Mutations in a minibinder designed against a Pseudomonadota response regulator

Target, a response regulator from Pseudomonadota (possibly a single domain of it): MARKHILIVDDSPTDVQALTDQLGQIGDFEISVATDGEEGVKKANDLLPDLILMDIVMPGMNGFRATREITRTEKTAHIPVLIVTTKEQMSDNIWAIRQGACGFLNKPVDLQELKPLVEEALA

Starting minibinder: PEEAYKLIEEIRELIRELFENDPYYRETAIDILEFAREDIESNPEDAIQDLKDLVVYIVDKSDDEELIEKIKELIEELIEEIRALSQ

Co-folded model of the target and the binder:
């Protein structure tokens, strides 16, 4: 059975490691990482992951624009994007959904919240 | 489309004033406005929805009622311009 591929777009090595560890508790996933929005868009196009976990605040292209680019490009429009952000960006979740995200999570990420969203996005 | 783009520049300057001391809110509001700008000619209904989302955002994040009303008036004028272009 082919492993599902998850792309993490986040400029924080600590947050990337935490997400990777939590994803390992959910299943056996192939993990790729991008450290800014532009790299995230490029890797979404190049790798066609099954799910993207997208931070909002990153240098250069932020997560809102990256999500819009991914969801408006025919090749990548099918890929679910789950926003993972801090509580200070929580008030922006409506606008993130408007750009095409399939859901959002607050940092620090709780496994009980992450697991059902990941399983639903990959179903 | 010159009038619509002129209105966008006016709105942008007022957003900078509205969120002078709130760079995160300012950057986010400018992003919403810029998304609308990108869609004016090719995706006018999306541009209009982005402008409506911008109104919701500034009302939620600011207490400056006078400046909010000024921005809202320009946004309504911009929406009318976009609708005229899409005829």
């Amino acid at each position: 059975m082919a492993r599902k591929h998850i792309l993490i777009v986040d400029d924080s090595p600590t947050d990337v490691q935490a997400l990777t560890d939590q994803l390992g508790q959910i299943g056996d996933f192939e993990i790729s990482v991008a450290t800014d929005g532009e790299e995230g868009v490029k890797k979404a196009n190049d790798l066609l992951p099954d799910l993207i976990l997208m931070d909002i605040v990153m240098p250069g292209m932020n997560g809102f624009r990256a999500t819009r680019e991914i969801t408006r490009t025919e090749k990548t429009a099918h890929i679910p994007v789950l926003i993972v952000t801090t509580k200070e960006q929580m008030s922006d979740n409506i606008w993130a959904i408007r750009q095409g995200a399939c859901g959002f999570l607050n940092k620090p990420v709780d496994l009980q919240e992450l697991k059902p969203l990941v399983e639903e996005a990959l179903a | 489309p010159e009038e619509a783009y002129k209105l966008i520049e006016e709105i942008r300057e007022l957003i900078r004033e509205l969120f002078e001391n709130d760079p995160y809110y300012r950057e986010t509001a400018i992003d919403i406005l810029e998304f609308a700008r990108e869609d004016i000619e090719s995706n006018p209904e999306d541009a209009i929805q982005d402008l409506k989302d911008l109104v919701v955002y500034i009302v939620d994040k600011s207490d400056d009622e006078e400046l909010i009303e000024k921005i809202k008036e320009l946004i309504e004028e911009l929406i009318e311009e976009i609708r005229a272009l899409s005829q």

All structures and effects on binding described here were computed by modelling, and none was measured.

(1) Y24F/I32M, in the binder's second helix, was predicted to boost binding greatly. Tyr24 had touched only target Val57, whereas Phe24 also reached target Ile56 and Asn62, suggesting that a ring without a hydroxyl suited this largely nonpolar loop. Met32, like Ile32, lay against target Trp95. Binder Asp31 and Asp50 gained salt bridges to target Arg65 and Arg98, respectively, while binder Glu38 lost its bridge to Arg65. The contributions of the two mutations could not be separated, and both entered the parent sequence.

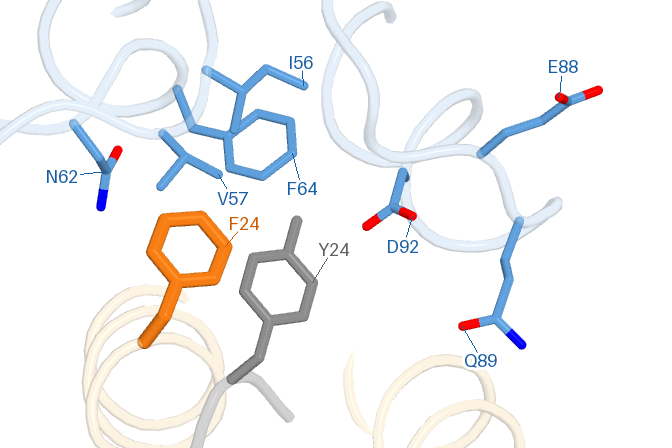
Y24F near target Ile56, Val57, Asn62 and Phe64, with the old side chain in gray, the new one in orange and target residues in blue. Only one of the repeated predictions is pictured each time, with dashes for its possible hydrogen bonds; the text counts only contacts that most of the models share.

(2) D50H/K61L, in the third helix, was predicted to diminish binding sharply. His50 stayed against target Trp95 but exchanged the aspartate's salt bridge to target Arg98 for a hydrogen bond to target Arg68. Leu61 still touched target Gln89, but lacked the lysine's hydrogen bond to it and its salt bridge to target Asp92. Removing either charge pair could have been costly. The parent sequence was retained.

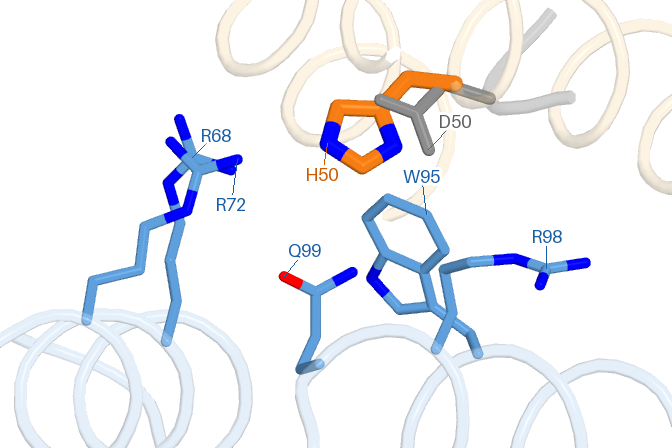
D50H with target Arg68, Trp95 and Arg98.

(3) With D31E/V56I, predicted binding diminished. Glu31 preserved the salt bridge to target Arg65 and added contact with target Trp95. In the third helix, Val56 had rested against target Ser91, but Ile56 made no lasting contact, and binder Asp50 also drew away from Trp95. These losses may have outweighed the longer acid's reach. Neither mutation was kept.

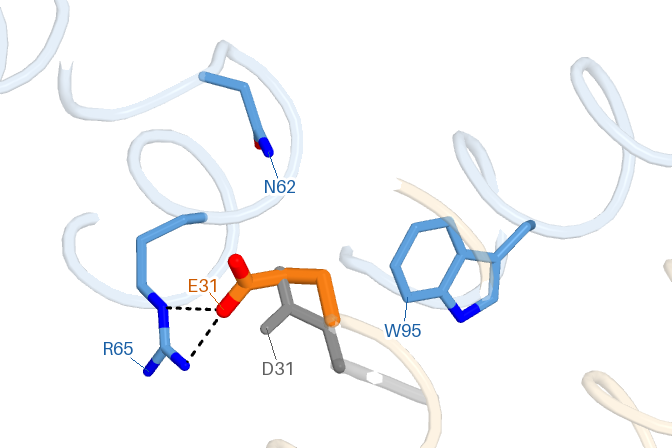
D31E with target Asn62, Arg65 and Trp95.

(4) M32V alone was predicted to diminish binding greatly and was discarded. Both side chains touched target Trp95, but with valine, binder Phe24 lost target Asn62, binder Asp31 lost its bridge to target Arg65, and binder Val56 left target Ser91. A short, branched side chain may have fitted the tryptophan less closely than flexible methionine, shifting the surrounding interface.

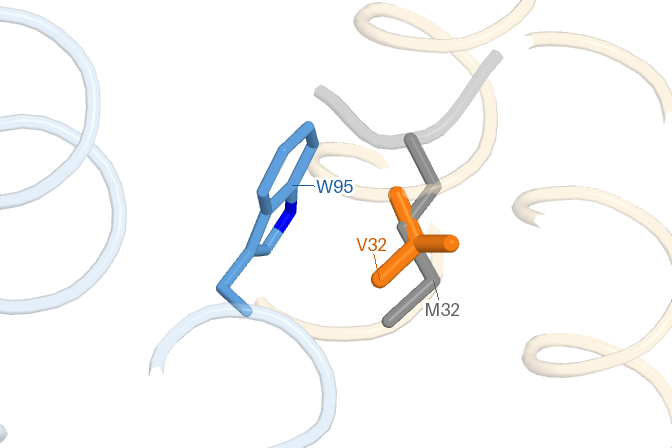
M32V beside target Trp95.

(5) For F35M/Q49N, the model predicted greatly diminished binding. Met35 met the same target residues as Phe35 (Arg65, Arg68 and Trp95), and Asn49, in the third helix, still touched target Arg98. Binder Asp46 and Asp50, however, lost their polar links to Arg98. A flat ring may have fitted among the arginines and tryptophan better than methionine, although the shorter residue at 49 could also have been responsible. The parent sequence stood.

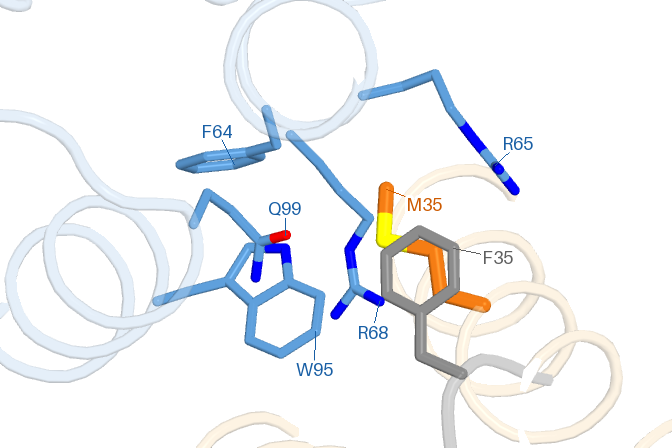
F35M among target Arg65, Arg68 and Trp95.

(6) M32L/D60V was predicted to diminish binding severely, and the complex could not be modelled reliably. In the parent sequence, Met32 had contacted target Trp95, while Asp60, in the third helix, had hydrogen-bonded with target Gln89 and Ser91. A valine side chain cannot accept hydrogen bonds, which offered one explanation, but branched leucine at 32 offered another. Both were dropped.

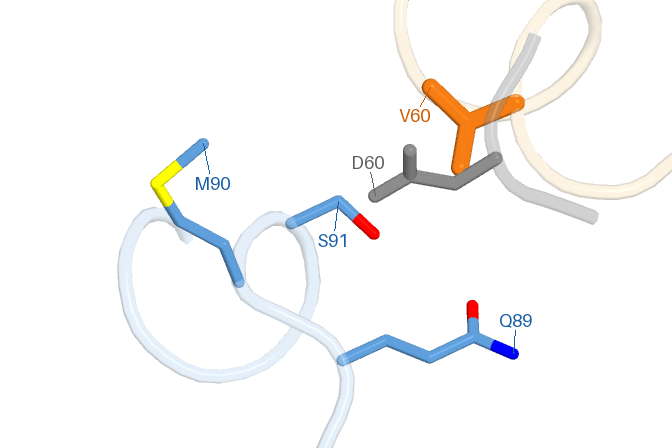
D60V near target Gln89, Met90 and Ser91.

(7) M32R/F35V also greatly diminished predicted binding, leaving the binder's placement uncertain. Both original residues had lain against target Trp95, and Phe35 had also met target Arg65 and Arg68. Introducing a positive charge near these arginines while removing a broad ring plausibly disrupted the centre of the interface. The design was set aside.

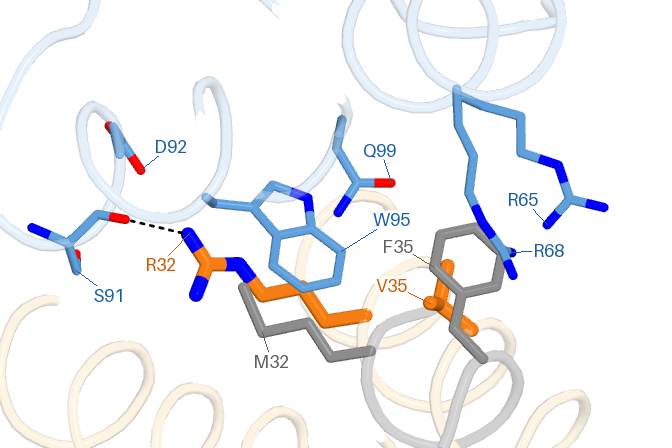
M32R and F35V with target Arg65, Arg68 and Trp95.

(8) F24M was predicted to diminish binding. Where phenylalanine had covered target Ile56, Val57 and Asn62, methionine only grazed Val57. Nonpolar character alone thus seemed insufficient at this loop, and Phe24 stayed.

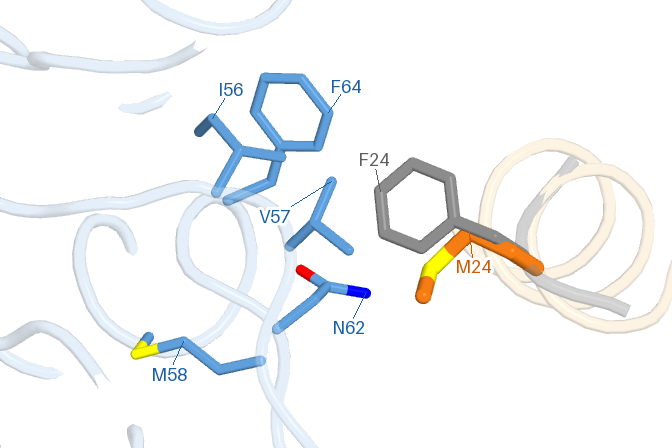
F24M beside target Ile56, Val57 and Asn62.

(9) The single mutation D50Q was predicted to diminish binding strongly. Gln50 remained against target Trp95 but, being neutral, formed no salt bridge with target Arg98. Binder Asp46 also lost its backbone hydrogen bond with that arginine. Together with design 2, this suggested that the Asp50 bridge helped hold the third helix in place. Asp50 was retained.

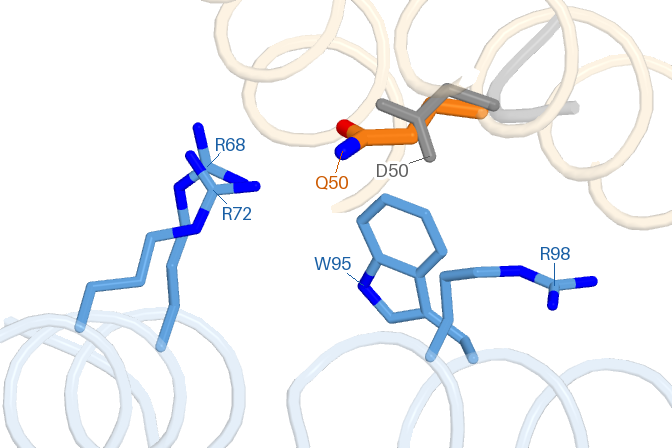
D50Q with target Trp95 and Arg98.

(10) F24Y/E38A diminished predicted binding and was not adopted. Restoring tyrosine again confined position 24 to target Val57, at the expense of target Ile56 and Asn62. Glu38, in the second helix, had only brushed target Arg68, and Ala38 had no consistent partner. The contacts pointed toward position 24, although its effect was not isolated.

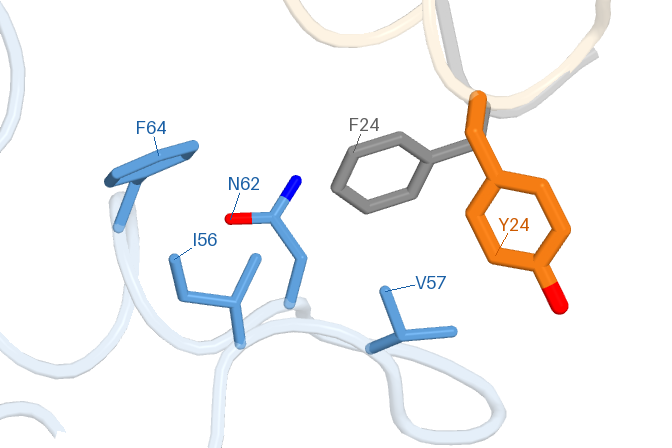
F24Y beside target Ile56, Val57 and Asn62.

(11) F35Y was predicted to boost binding and joined the parent sequence. Tyr35 kept the contacts with target Arg68 and Trp95 but gave up target Arg65, which gained a salt bridge with binder Glu27. No hydrogen bond was seen for the new hydroxyl, so the benefit may have been indirect, with the ring preserved and Arg65 better paired.

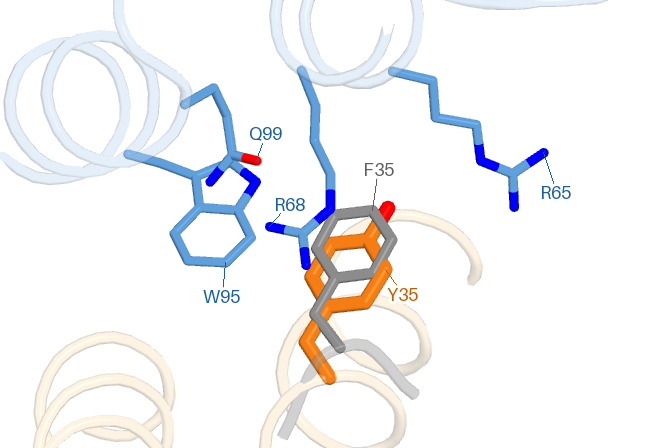
F35Y among target Arg65, Arg68 and Trp95.

(12) Q49D/D53W, in the third helix, was predicted to diminish binding considerably. Asp49 formed a salt bridge with target Arg98, while position 53 lost its own bridge to that residue. Trp53 touched target Ile94 and Arg98 but no longer target Trp95, and binder Asp46 lost its backbone hydrogen bond with Arg98. The large indole may have crowded this surface, and the new charge pair evidently did not compensate. Neither mutation was carried forward.

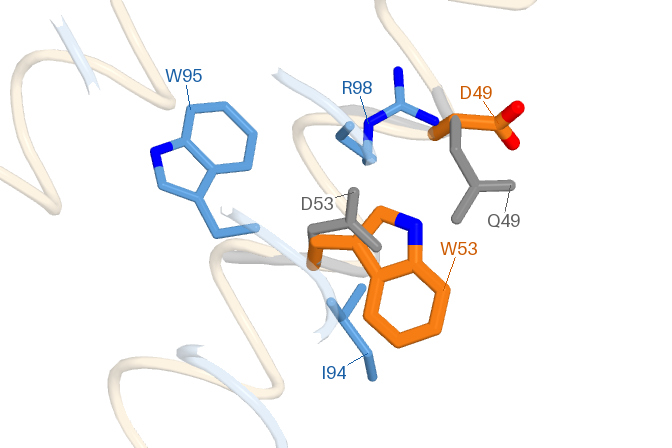
Q49D and D53W with target Ile94, Trp95 and Arg98.

(13) S42N left predicted binding essentially unchanged. Neither serine nor asparagine at this second-helix position engaged the target consistently, and added contact between binder Asp31 and target Arg65 made no evident difference. The parent sequence kept Ser42.

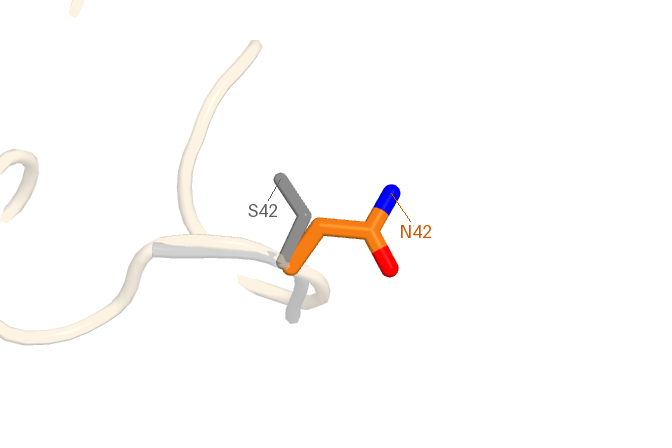
S42N, with no target residue close enough to be shown.

(14) With I8A/V56L, the model predicted a boost in binding. Position 8, in the first helix, had no regular target contact before or after. Val56 had rested against target Ser91, whereas Leu56 lightly touched both Ser91 and target Ile94. These contacts did not clearly explain the gain, and neither mutation was tested alone. Both passed into the parent sequence.

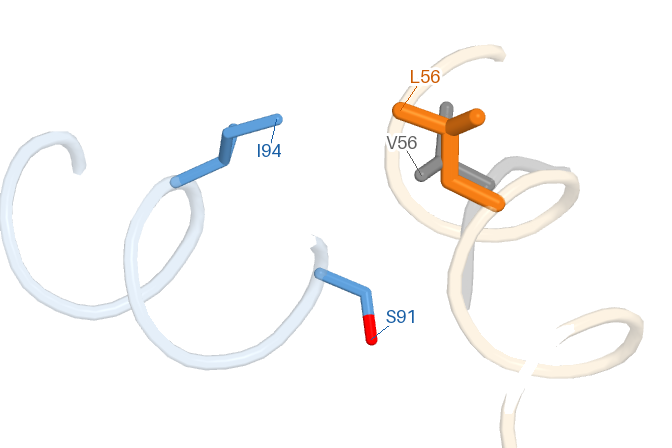
V56L near target Ser91 and Ile94.

(15) Y35Q/D50E was predicted to diminish binding. Gln35 still touched target Arg68 and Trp95 and added hydrogen bonds to Arg68 and target Gln99. Glu50 lay against target Arg98 without forming a salt bridge, and both it and binder Asp53 lost contact with Trp95. Negative charge alone therefore did not reproduce the Asp50 contacts, although losing the ring at 35 may also have mattered. The design was not kept.

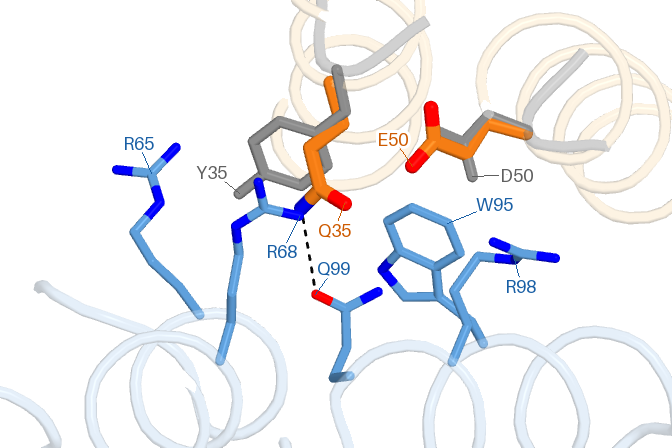
Y35Q and D50E with target Arg68, Trp95, Arg98 and Gln99.

(16) E3V/D53T/D60E was predicted to boost binding. Position 3, in the first helix, remained clear of the target. Thr53 gave up the aspartate's salt bridge to target Arg98 but touched target Ile94 as well as Trp95, and binder Asp46 now bridged to Arg98. Glu60 kept the hydrogen bonds to target Ser91 and traded a backbone hydrogen bond with target Gln89 for one to the backbone of target Met90. Threonine's methyl group and glutamate's reach could each have helped. All three mutations were carried forward.

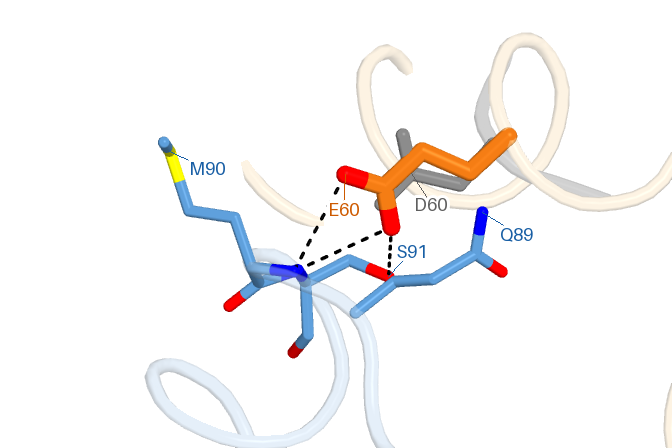
D60E beside target Gln89, Met90 and Ser91.

(17) Predicted binding diminished with E2N/F24H/D50K. Position 2, in the first helix, faced no target residue in either form. Phe24 had by now contacted target Ile56, Val57, Asn62 and Phe64, of which the smaller, more polar His24 retained only Val57. Lys50 touched target Trp95 and Arg98, but replaced a salt bridge with a probably repulsive pairing of positive charges. The parent sequence was unchanged.

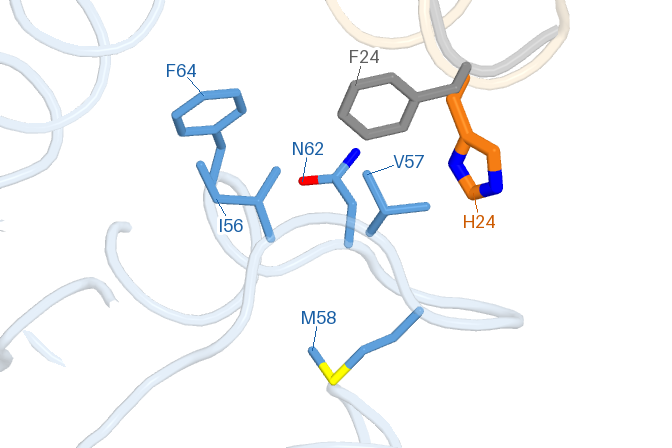
F24H near target Ile56, Val57, Asn62 and Phe64.

(18) F24Y/E60S was predicted to diminish binding and was not retained. Tyr24 reached target Val57 and Asn62 but lost Ile56 and Phe64. Ser60 hydrogen-bonded with target Gln89 and Ser91, yet lacked the glutamate's bonds to the backbone of Met90 and Ser91, and binder Leu56 lost contact with those same residues. Reduced coverage at either site could have accounted for the result.

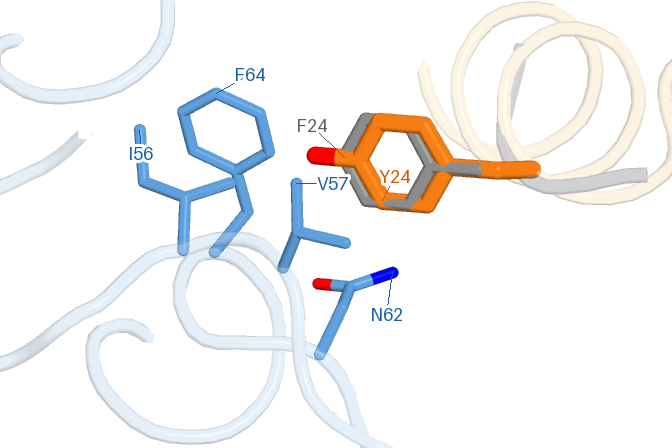
F24Y with target Ile56, Val57, Asn62 and Phe64.

Design 16 was the best overall, differing from the start by E3V/I8A/Y24F/I32M/F35Y/D53T/V56L/D60E. Its interface was modelled with confidence, and its predicted binding was far stronger than that of the starting minibinder.

Final sequence: PEVAYKLAEEIRELIRELFENDPFYRETAIDMLEYAREDIESNPEDAIQDLKTLVLYIVEKSDDEELIEKIKELIEELIEEIRALSQ

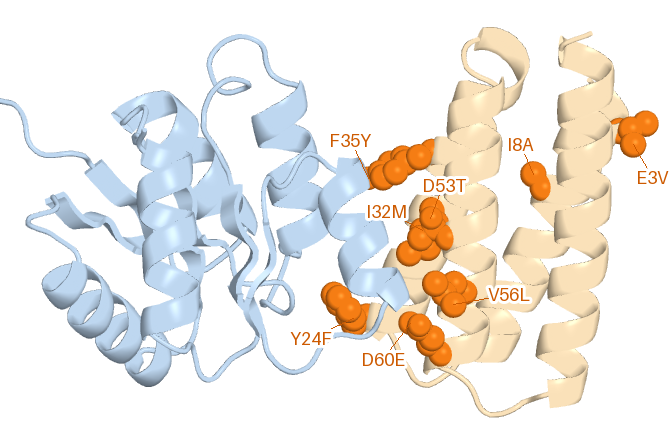
The final complex, with the target in pale blue, the binder in pale orange and side chains that differ from the start as orange spheres.

The predictions favored a binder whose second and third helices surrounded target Trp95 and supplied acidic partners for the nearby arginines. On the second helix, they favored methionine at 32 against Trp95 and an aromatic ring at 35, preferably tyrosine, against Trp95 and target Arg68. At 24, phenylalanine covered target Ile56, Val57, Asn62 and Phe64 more fully than tyrosine, histidine or methionine. Binder Glu27 and Asp31 paired with target Arg65.

On the third helix, the predictions favored aspartate at 50, which bridged to target Arg98 alongside binder Asp46. The best design also placed a compact threonine at 53 against target Ile94 and Trp95, leucine at 56 against target Met90 and Ser91, an acid at 60 to accept hydrogen bonds from those residues, and lysine at 61 opposite target Asp92. Support for these last choices came only from combined mutations.

The clearest changes to avoid were valine at 32, methionine at 24 and a neutral amide at 50, each of which diminished predicted binding on its own. Combined mutations also argued against removing the ring at 35, placing a bulky residue at 53, losing the charge at 60 or 61, and putting positive side chains near the target's arginines.